The surface that this minibinder covered on PrtN, a pyocin activator protein from Alteromonadales, was built from helices. It presented a strip of aromatic and aliphatic side chains, with charged and polar groups among them.

Target sequence: MSNRIKNQVSTTLQSLKEEFNETLFVRLDRISERYLGMKTATAKRRAGECALPFPVSRLNDSQKSPYVVQLTVLADYIDNRFRADYDEWKKAQYAN

Starting design, 64 residues: SEERRRRFREALEQFAGDPFEHGPAFMILLGSDPNDPEVRREKRELFRVAERNERRQARAAALA

The two are predicted to dock like this:
């Protein structure tokens, strides 16, 4: 058996797809508290200021549409955050 | 809470068994109070598992 499994896609993305029923986009207000640790009002304000750690958009041309995030973008953010936090932790442990 | 702790331990065990399964445990911590001593401990446990997995992956790559 080979440890080269074709499951290269982030398991974070797979978990998000299960949570959000295979959608391409998810509303910012559905993920802000759970995955960003900020209240929905704060996340909306930062979205309008382009101050979130990932790009957001409106799904169509209407300015009344809620902010949404591509599920792949959210998954990449979570994975990149994990790697960054792990690397910082490792540096703190490593004294050589 | 007990339910959050239980979910985290299940996710951590899954990650310990599969180096590609870091997401669920980390996602629980992202949604938790970073100042809670329990959450800080869980974060250290998560990164210790990540380090062990990294060493496993490095050995597997050397054999490939």
């Amino acid at each position: 058996m080979s440890n080269r499994i074709k499951n290269q896609v982030s398991t974070t993305l797979q978990s998000l797809k299960e949570e959000f029923n295979e959608t391409l986009f998810v509303r910012l207000d559905r993920i802000s508290e759970r995955y960003l640790g900020m209240k929905t009002a704060t996340a909306k304000r930062r979205a309008g200021e382009c101050a979130l750690p990932f790009p957001v958009s409106r799904l169509n041309d209407s300015q009344k549409s809620p902010y949404v995030v591509q599920l792949t973008v959210l998954a990449d953010y979570i994975d990149n955050r994990f790697r960054a936090d792990y690397d910082e932790w490792k540096k703190a442990q490593y004294a050589n | 809470s007990e339910e959050r702790r239980r979910r985290f331990r299940e996710a951590l065990e899954q990650f310990a068994g599969d180096p590609f399964e870091h997401g669920p445990a980390f996602m629980i911590l992202l949604g938790s109070d970073p100042n809670d001593p329990e959450v800080r401990r869980e974060k250290r446990e998560l990164f210790r598992v990540a380090e062990r997995n990294e060493r496993r992956q490095a050995r597997a790559a050397a054999l490939a």

All structures and effects on binding described here were computational predictions, not measurements. In the starting design, the binder's second helix laid Phe26, Met27 and Leu30 around Ile78 of the target, while its third helix ran along the target's Phe82, Asp85, Tyr86 and Trp89. Each mutant was made from the best design so far, and its swaps were carried forward only if it improved on that design.

Swapping in Leu30→Ala gave a binder predicted to be weaker than the starting design. The leucine had rested against the target's Ile78 and Arg81, whereas alanine met Tyr35 instead. The binder's Phe26 also lost hold of Ile78 and Arg81, and new contacts elsewhere did not compensate. The larger side chain probably helped to seat the second helix.

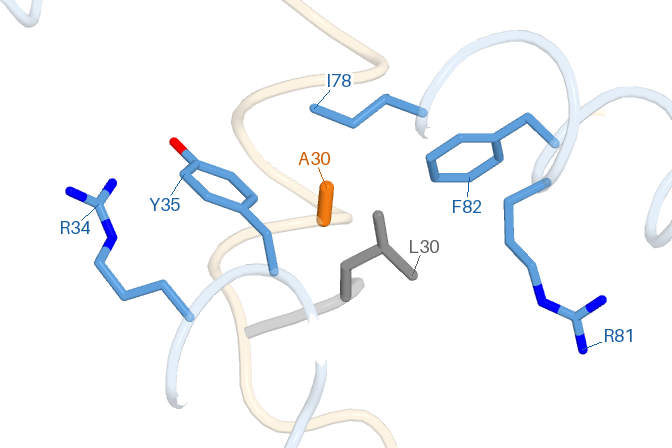
Leu30→Ala, with the old side chain in gray, the new one in orange and the target's Arg34, Tyr35, Ile78, Arg81 and Phe82 in blue. Each close-up shows one of several predicted models, with close polar atoms joined by dashes; the discussion ignores those that don't recur across predictions.

With Arg48→Lys + Ala60→Arg, predicted binding ranked alongside that of the starting design. Both swaps lay in the third helix. Lysine, long and positively charged like arginine, kept the contact with the target's Trp89, and position 60 made no lasting contact before or after.

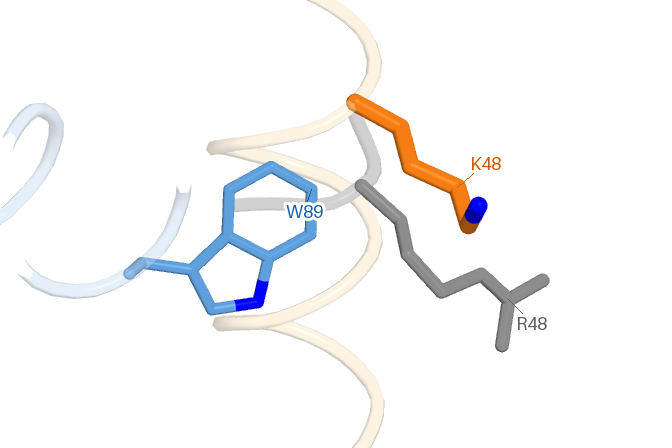
Arg48→Lys beside the target's Trp89.

With Glu21→Tyr + Ala50→Lys introduced, the computed affinity held steady. In the loop before the second helix, tyrosine lay against the target's Thr11 as glutamate had. Lys50 kept alanine's contact with the target's Tyr86 and also reached Phe82, but the broader contact brought the pair no net benefit.

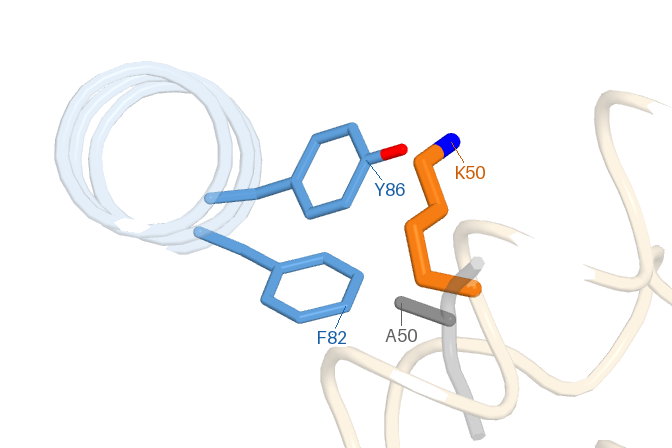
Ala50→Lys with Phe82 and Tyr86 of the target.

The Ala60→Tyr mutant was expected to bind on a par with the best design so far. Near the end of the third helix, neither residue engaged the target consistently, so the aromatic ring presumably had no surface to bury itself against.

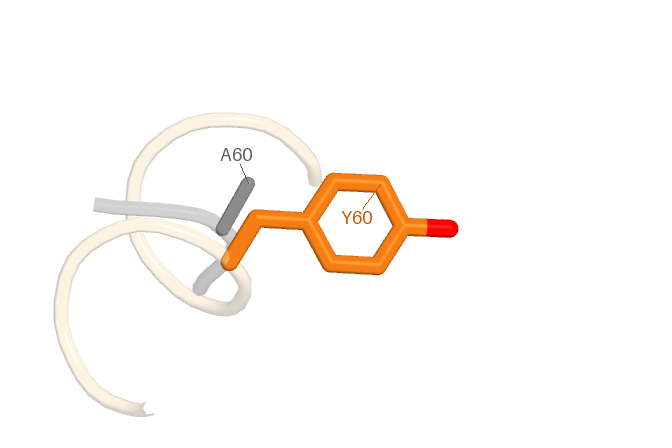
Ala60→Tyr, with the old binder laid onto the new pose and no target residue near enough to draw.

Swapping in Leu30→Asp + Phe47→Val left a far weaker binder in the prediction, with no reliable placement on the target. Phe47 had spanned the target's Phe82, Asp85, Tyr86 and Trp89, a reach that valine lacks. Aspartate put a charge where Leu30 had covered the target's nonpolar Ile78. Either change could have been costly, and their shares could not be separated.

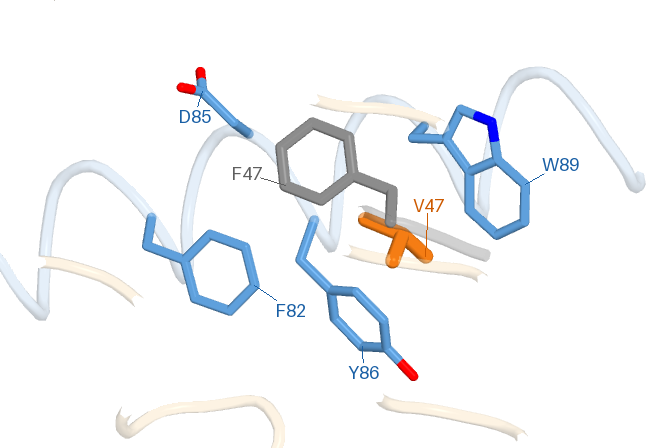
Phe47→Val among the target's Phe82, Asp85, Tyr86 and Trp89.

With Leu46→Ile + Phe47→Ile, the binder ranked far below the best design so far in predicted binding, and its bound position became uncertain. Both original residues had touched the target's Phe82. Isoleucine is also hydrophobic, but it branches close to the backbone and has no flat ring, which suggested that shape mattered at one or both positions.

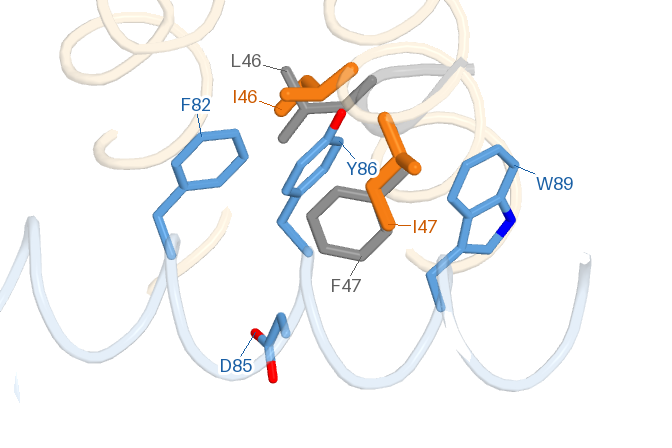
Leu46→Ile + Phe47→Ile facing Phe82, Asp85, Tyr86 and Trp89 of the target.

With Phe26→Ala + Glu54→Asn introduced, the modelled affinity fell sharply, and no dependable complex emerged. Phe26 had covered the target's Ile78, Arg81 and Phe82, while Glu54 had formed a hydrogen bond to its Tyr86 and a salt bridge with its Lys90. Loss of the ring was a plausible cause, although the charge was removed in the same step.

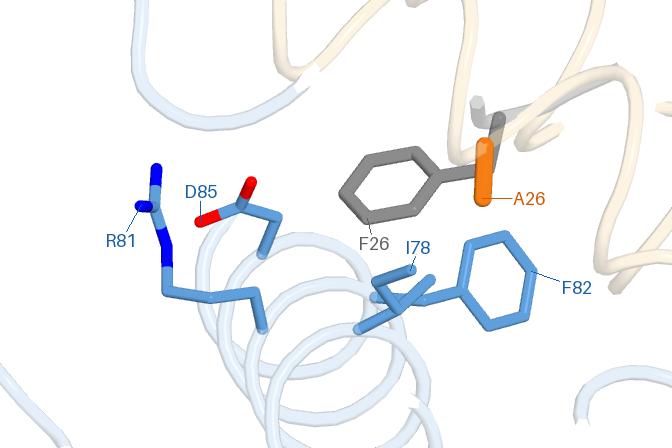
Phe26→Ala with the target's Ile78, Arg81, Phe82 and Asp85.

The Met27→Thr mutant was predicted to bind more weakly than the best design so far. Methionine had extended among the target's Ser15, Leu16, Tyr35 and Ile78, joining parts that lie far apart in sequence. Threonine retained Tyr35 and Ile78 but appeared too short to reach the others.

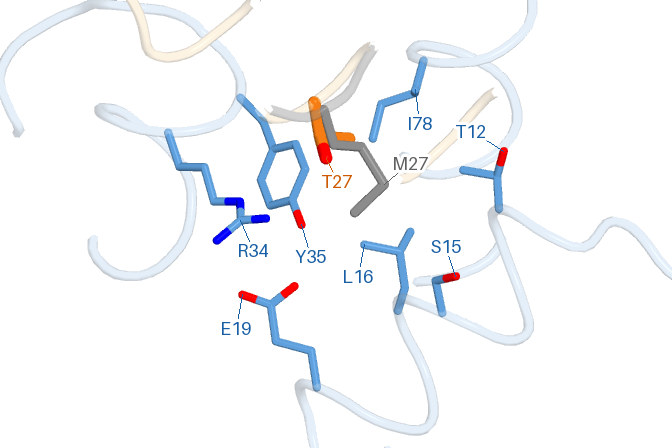
Met27→Thr amid target residues including Ser15, Leu16, Tyr35 and Ile78.

Swapping in Met27→Tyr also weakened the computed binding. Tyrosine touched the target's Leu16, Tyr35 and Ile78, but the binder shifted. Its His22 lost a hydrogen bond to the target's Asp79, and its Phe26 and Leu30 left Ile78, although new contacts formed elsewhere. Taken with the threonine result, this suggested a site suited to a long, slender and flexible side chain.

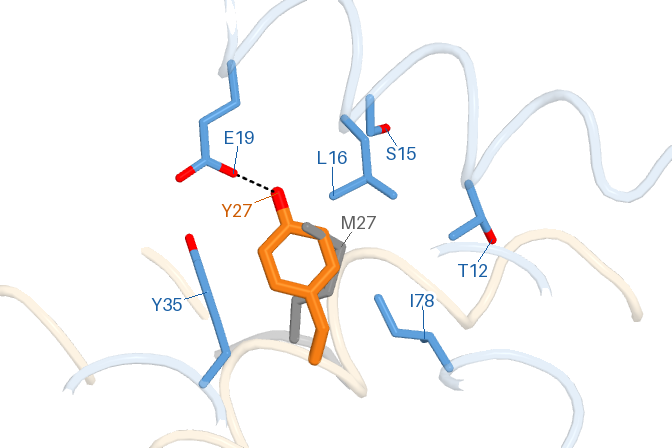
Met27→Tyr with the target's Thr12, Ser15, Leu16, Glu19, Tyr35 and Ile78.

With Ala50→Gln, the binder was predicted to rank level with the best design so far. Like lysine before it, glutamine added the target's Phe82 to the existing contact with Tyr86. The position seemed to have room for a long polar side chain without needing one.

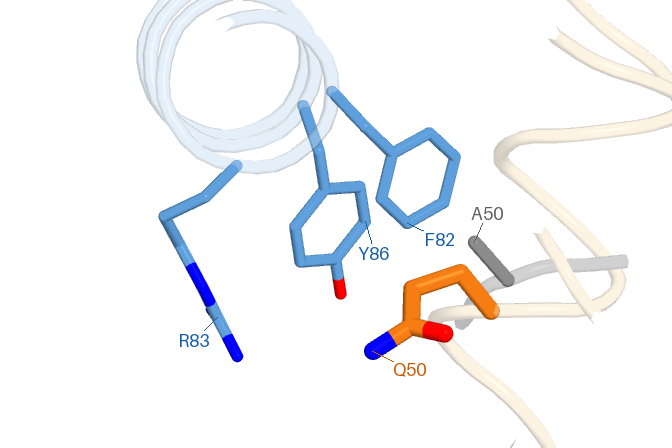
Ala50→Gln near Phe82, Arg83 and Tyr86 of the target.

With Glu51→Lys introduced, the predicted affinity stayed where it was. This third-helix residue still leaned on the target's Tyr86 and now touched Trp89 as well. Tolerance of the reversed charge implied that the contact relied on the hydrocarbon stem that both side chains possess.

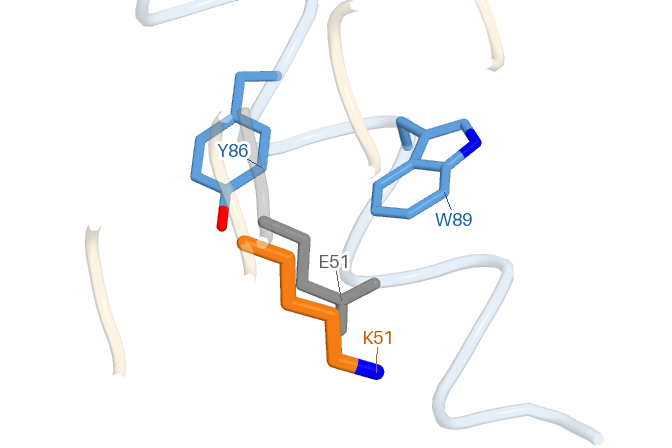
Glu51→Lys next to the target's Tyr86 and Trp89.

The Glu54→Asp mutant was expected to bind about as well as the best design so far, which was still the starting design. The shorter aspartate continued to touch and hydrogen-bond to the target's Tyr86 but gave up the salt bridge with Lys90. That ion pair therefore appeared dispensable, at least while Tyr86 remained engaged.

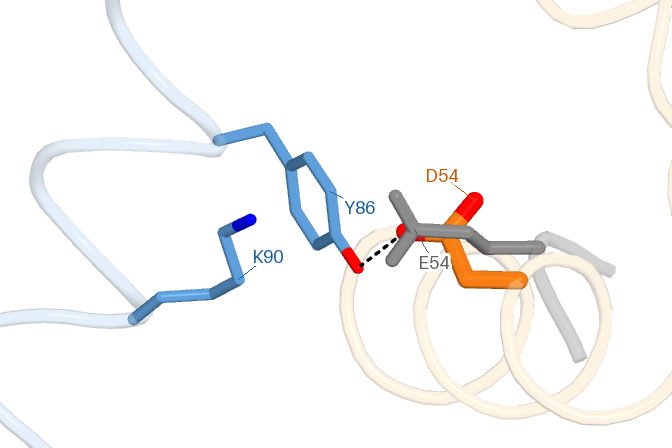
Glu54→Asp with Tyr86 and Lys90 of the target.

Swapping in Gly31→Asp + Lys43→Arg produced a binder predicted to be stronger, and it became the best design so far. Glycine had met the target's Arg34 through a hydrogen bond between backbones, whereas aspartate lay against that residue and formed a salt bridge with it. Arg43 preserved lysine's salt bridge to the target's Asp85 and added close packing. Both swaps suited the charge opposite them, but this mutant could not apportion the gain.

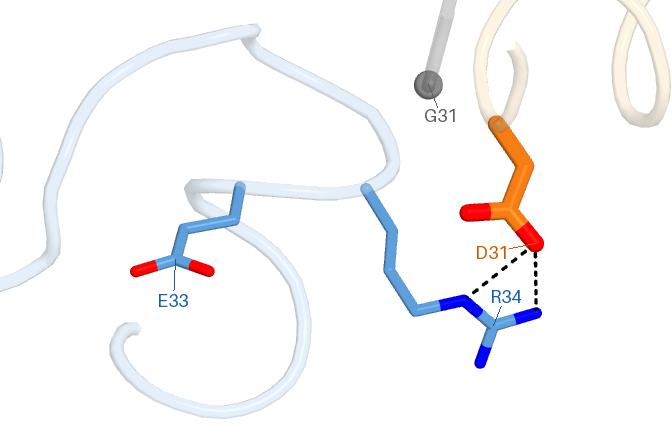
Gly31→Asp beside the target's Glu33 and Arg34.

With Leu46→Arg, modelled binding ranked far below that of the new best design, and the binder could not be placed with confidence. Leucine had sat against the ring of the target's Phe82, where a long, charged side chain would probably be hard to bury. As a lone swap, it showed that position 46 was sensitive independently of the binder's Phe47.

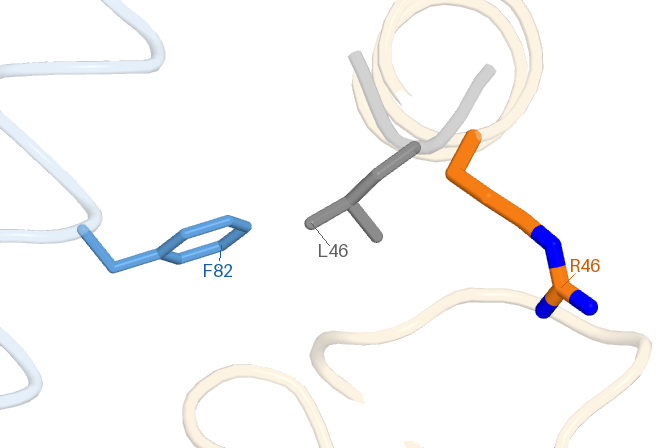
Leu46→Arg opposite Phe82 of the target.

With His22→Leu + Arg43→Tyr introduced, the computed affinity fell. At the start of the second helix, leucine kept histidine's contact with the target's Phe82 but could not hydrogen-bond to Asp79. Tyr43 lost the salt bridge to the target's Asp85 and found no stable partner. Each swap thus abandoned an acidic group on the target, and either could have caused the decline.

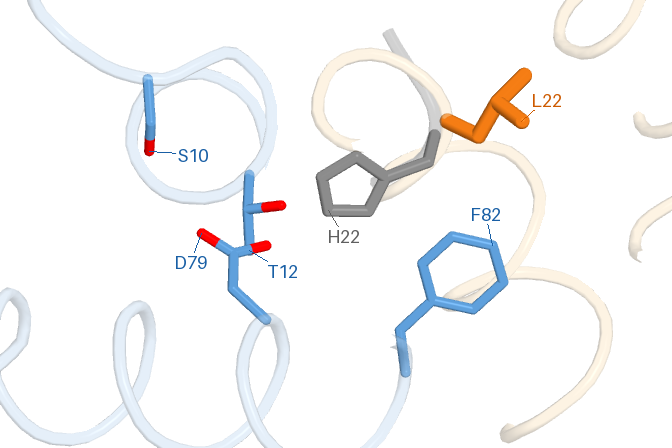
His22→Leu with the target's Ser10, Thr12, Asp79 and Phe82.

The Asp31→Val mutant was predicted to show weaker binding than the best design so far. Valine touched the target's Arg34 and also Tyr35, but it could not form the salt bridge. Because the binder's Arg43 remained in place, the result suggested that the acidic side chain made a contribution of its own, which nonpolar contact did not replace.

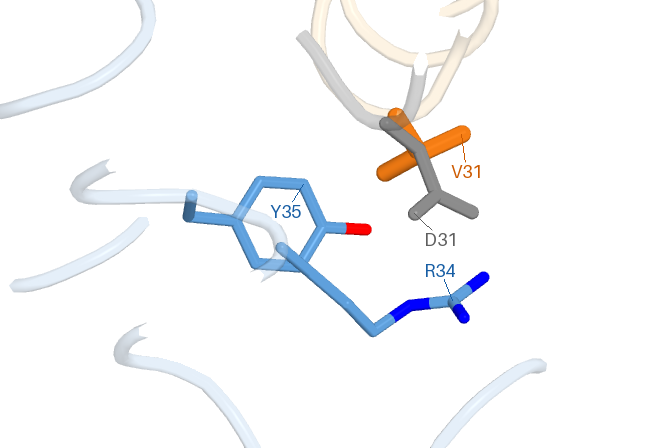
Asp31→Val against Arg34 and Tyr35 of the target.

Swapping in Glu21→Ser strengthened the predicted binding, and the swap was carried forward. Serine touched the target's Thr11 just as glutamate had, so the contacts did not explain the gain. A small side chain may have suited the loop, since tyrosine, also uncharged, had brought no improvement when paired with Ala50→Lys.

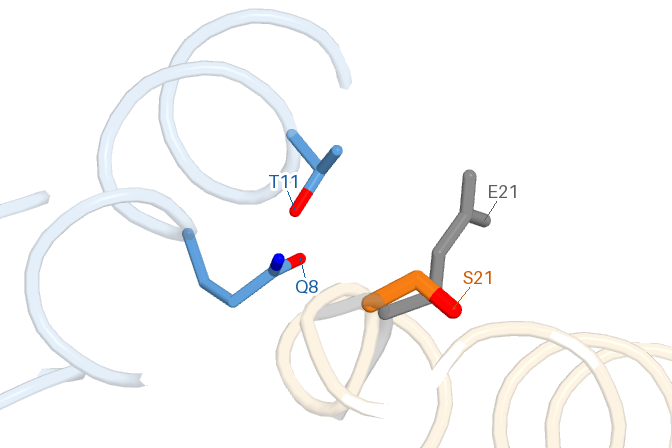
Glu21→Ser near the target's Gln8 and Thr11.

With Ala58→Thr, the binder was expected to rank alongside the best design so far, which now included Ser21. Position 58 lay beyond the stretch of the third helix that gripped the target, and neither side chain made a persistent contact.

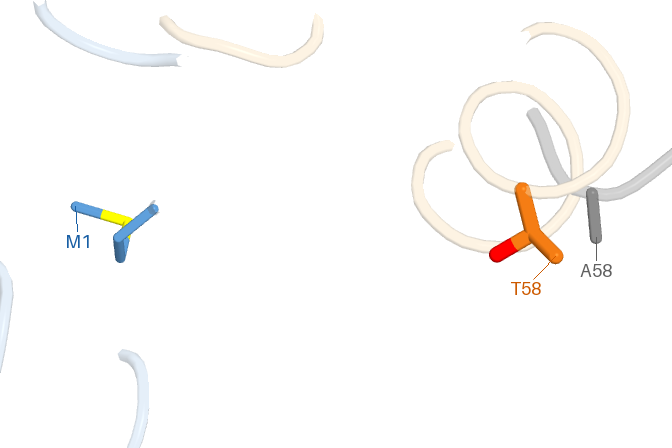
Ala58→Thr with Met1 of the target.

With Asn53→His introduced, the modelled affinity was essentially unchanged. Although the binder's neighbouring Glu54 belonged to the interface, neither asparagine nor histidine settled against the target, probably because the turn of the helix pointed them elsewhere.

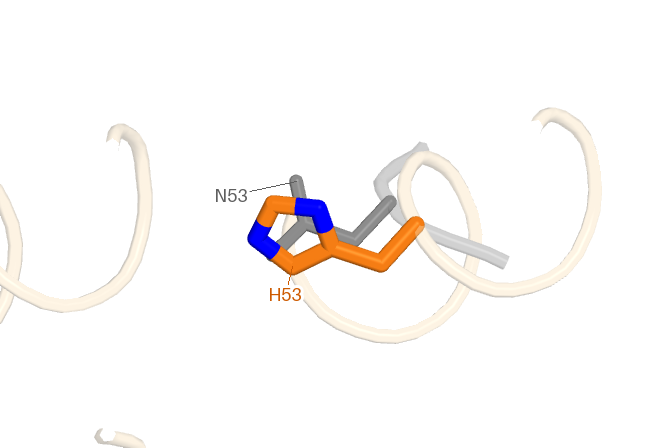
Asn53→His, with no target residue close enough to be shown.

The best design overall carried Glu21→Ser + Gly31→Asp + Lys43→Arg. It ranked far above the starting design in predicted binding, and its interface was modelled with confidence.

Final design: SEERRRRFREALEQFAGDPFSHGPAFMILLDSDPNDPEVRRERRELFRVAERNERRQARAAALA

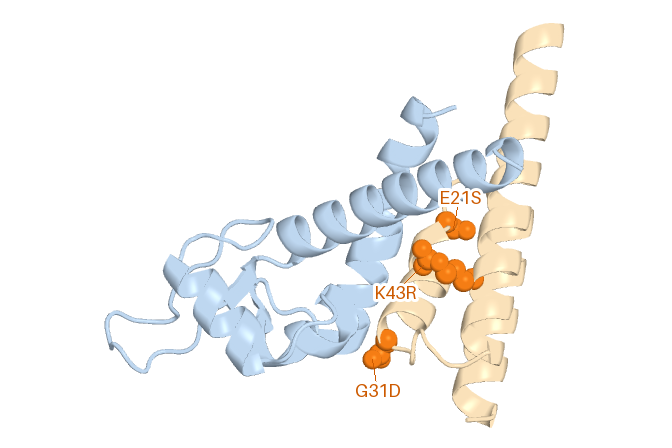
The whole final complex, with the target in pale blue, the binder in pale orange and the side chains that differ from the start as orange spheres.

Against this target, the predictions favored a closely fitted hydrophobic core. On the binder's second helix, this meant a flexible methionine at position 27, reaching the target's Leu16, Tyr35 and Ile78, and a leucine at 30 over Ile78 and Arg81. On the third, it meant a leucine at 46 against the target's Phe82. The binder's aromatic Phe26 and Phe47 completed the core and seemed worth keeping, although each was replaced only together with another residue.

Around that core, the predictions favored polar partners for the target's charges: an acidic residue at binder position 31 for Arg34 and, on the evidence of paired swaps, a basic one at 43 for Asp85 and a hydrogen-bonding one at 22 for Asp79. Serine was preferred at 21. Binder positions 48, 50, 51 and 54 tolerated the polar swaps tried, and changes at 53, 58 and 60 offered nothing. The changes to avoid were shrinking the core side chains, putting a short branched residue or a bulky ring in place of Met27, bringing charge into the core, and trading the surrounding salt bridges to Arg34 and Asp85 for uncharged bulk.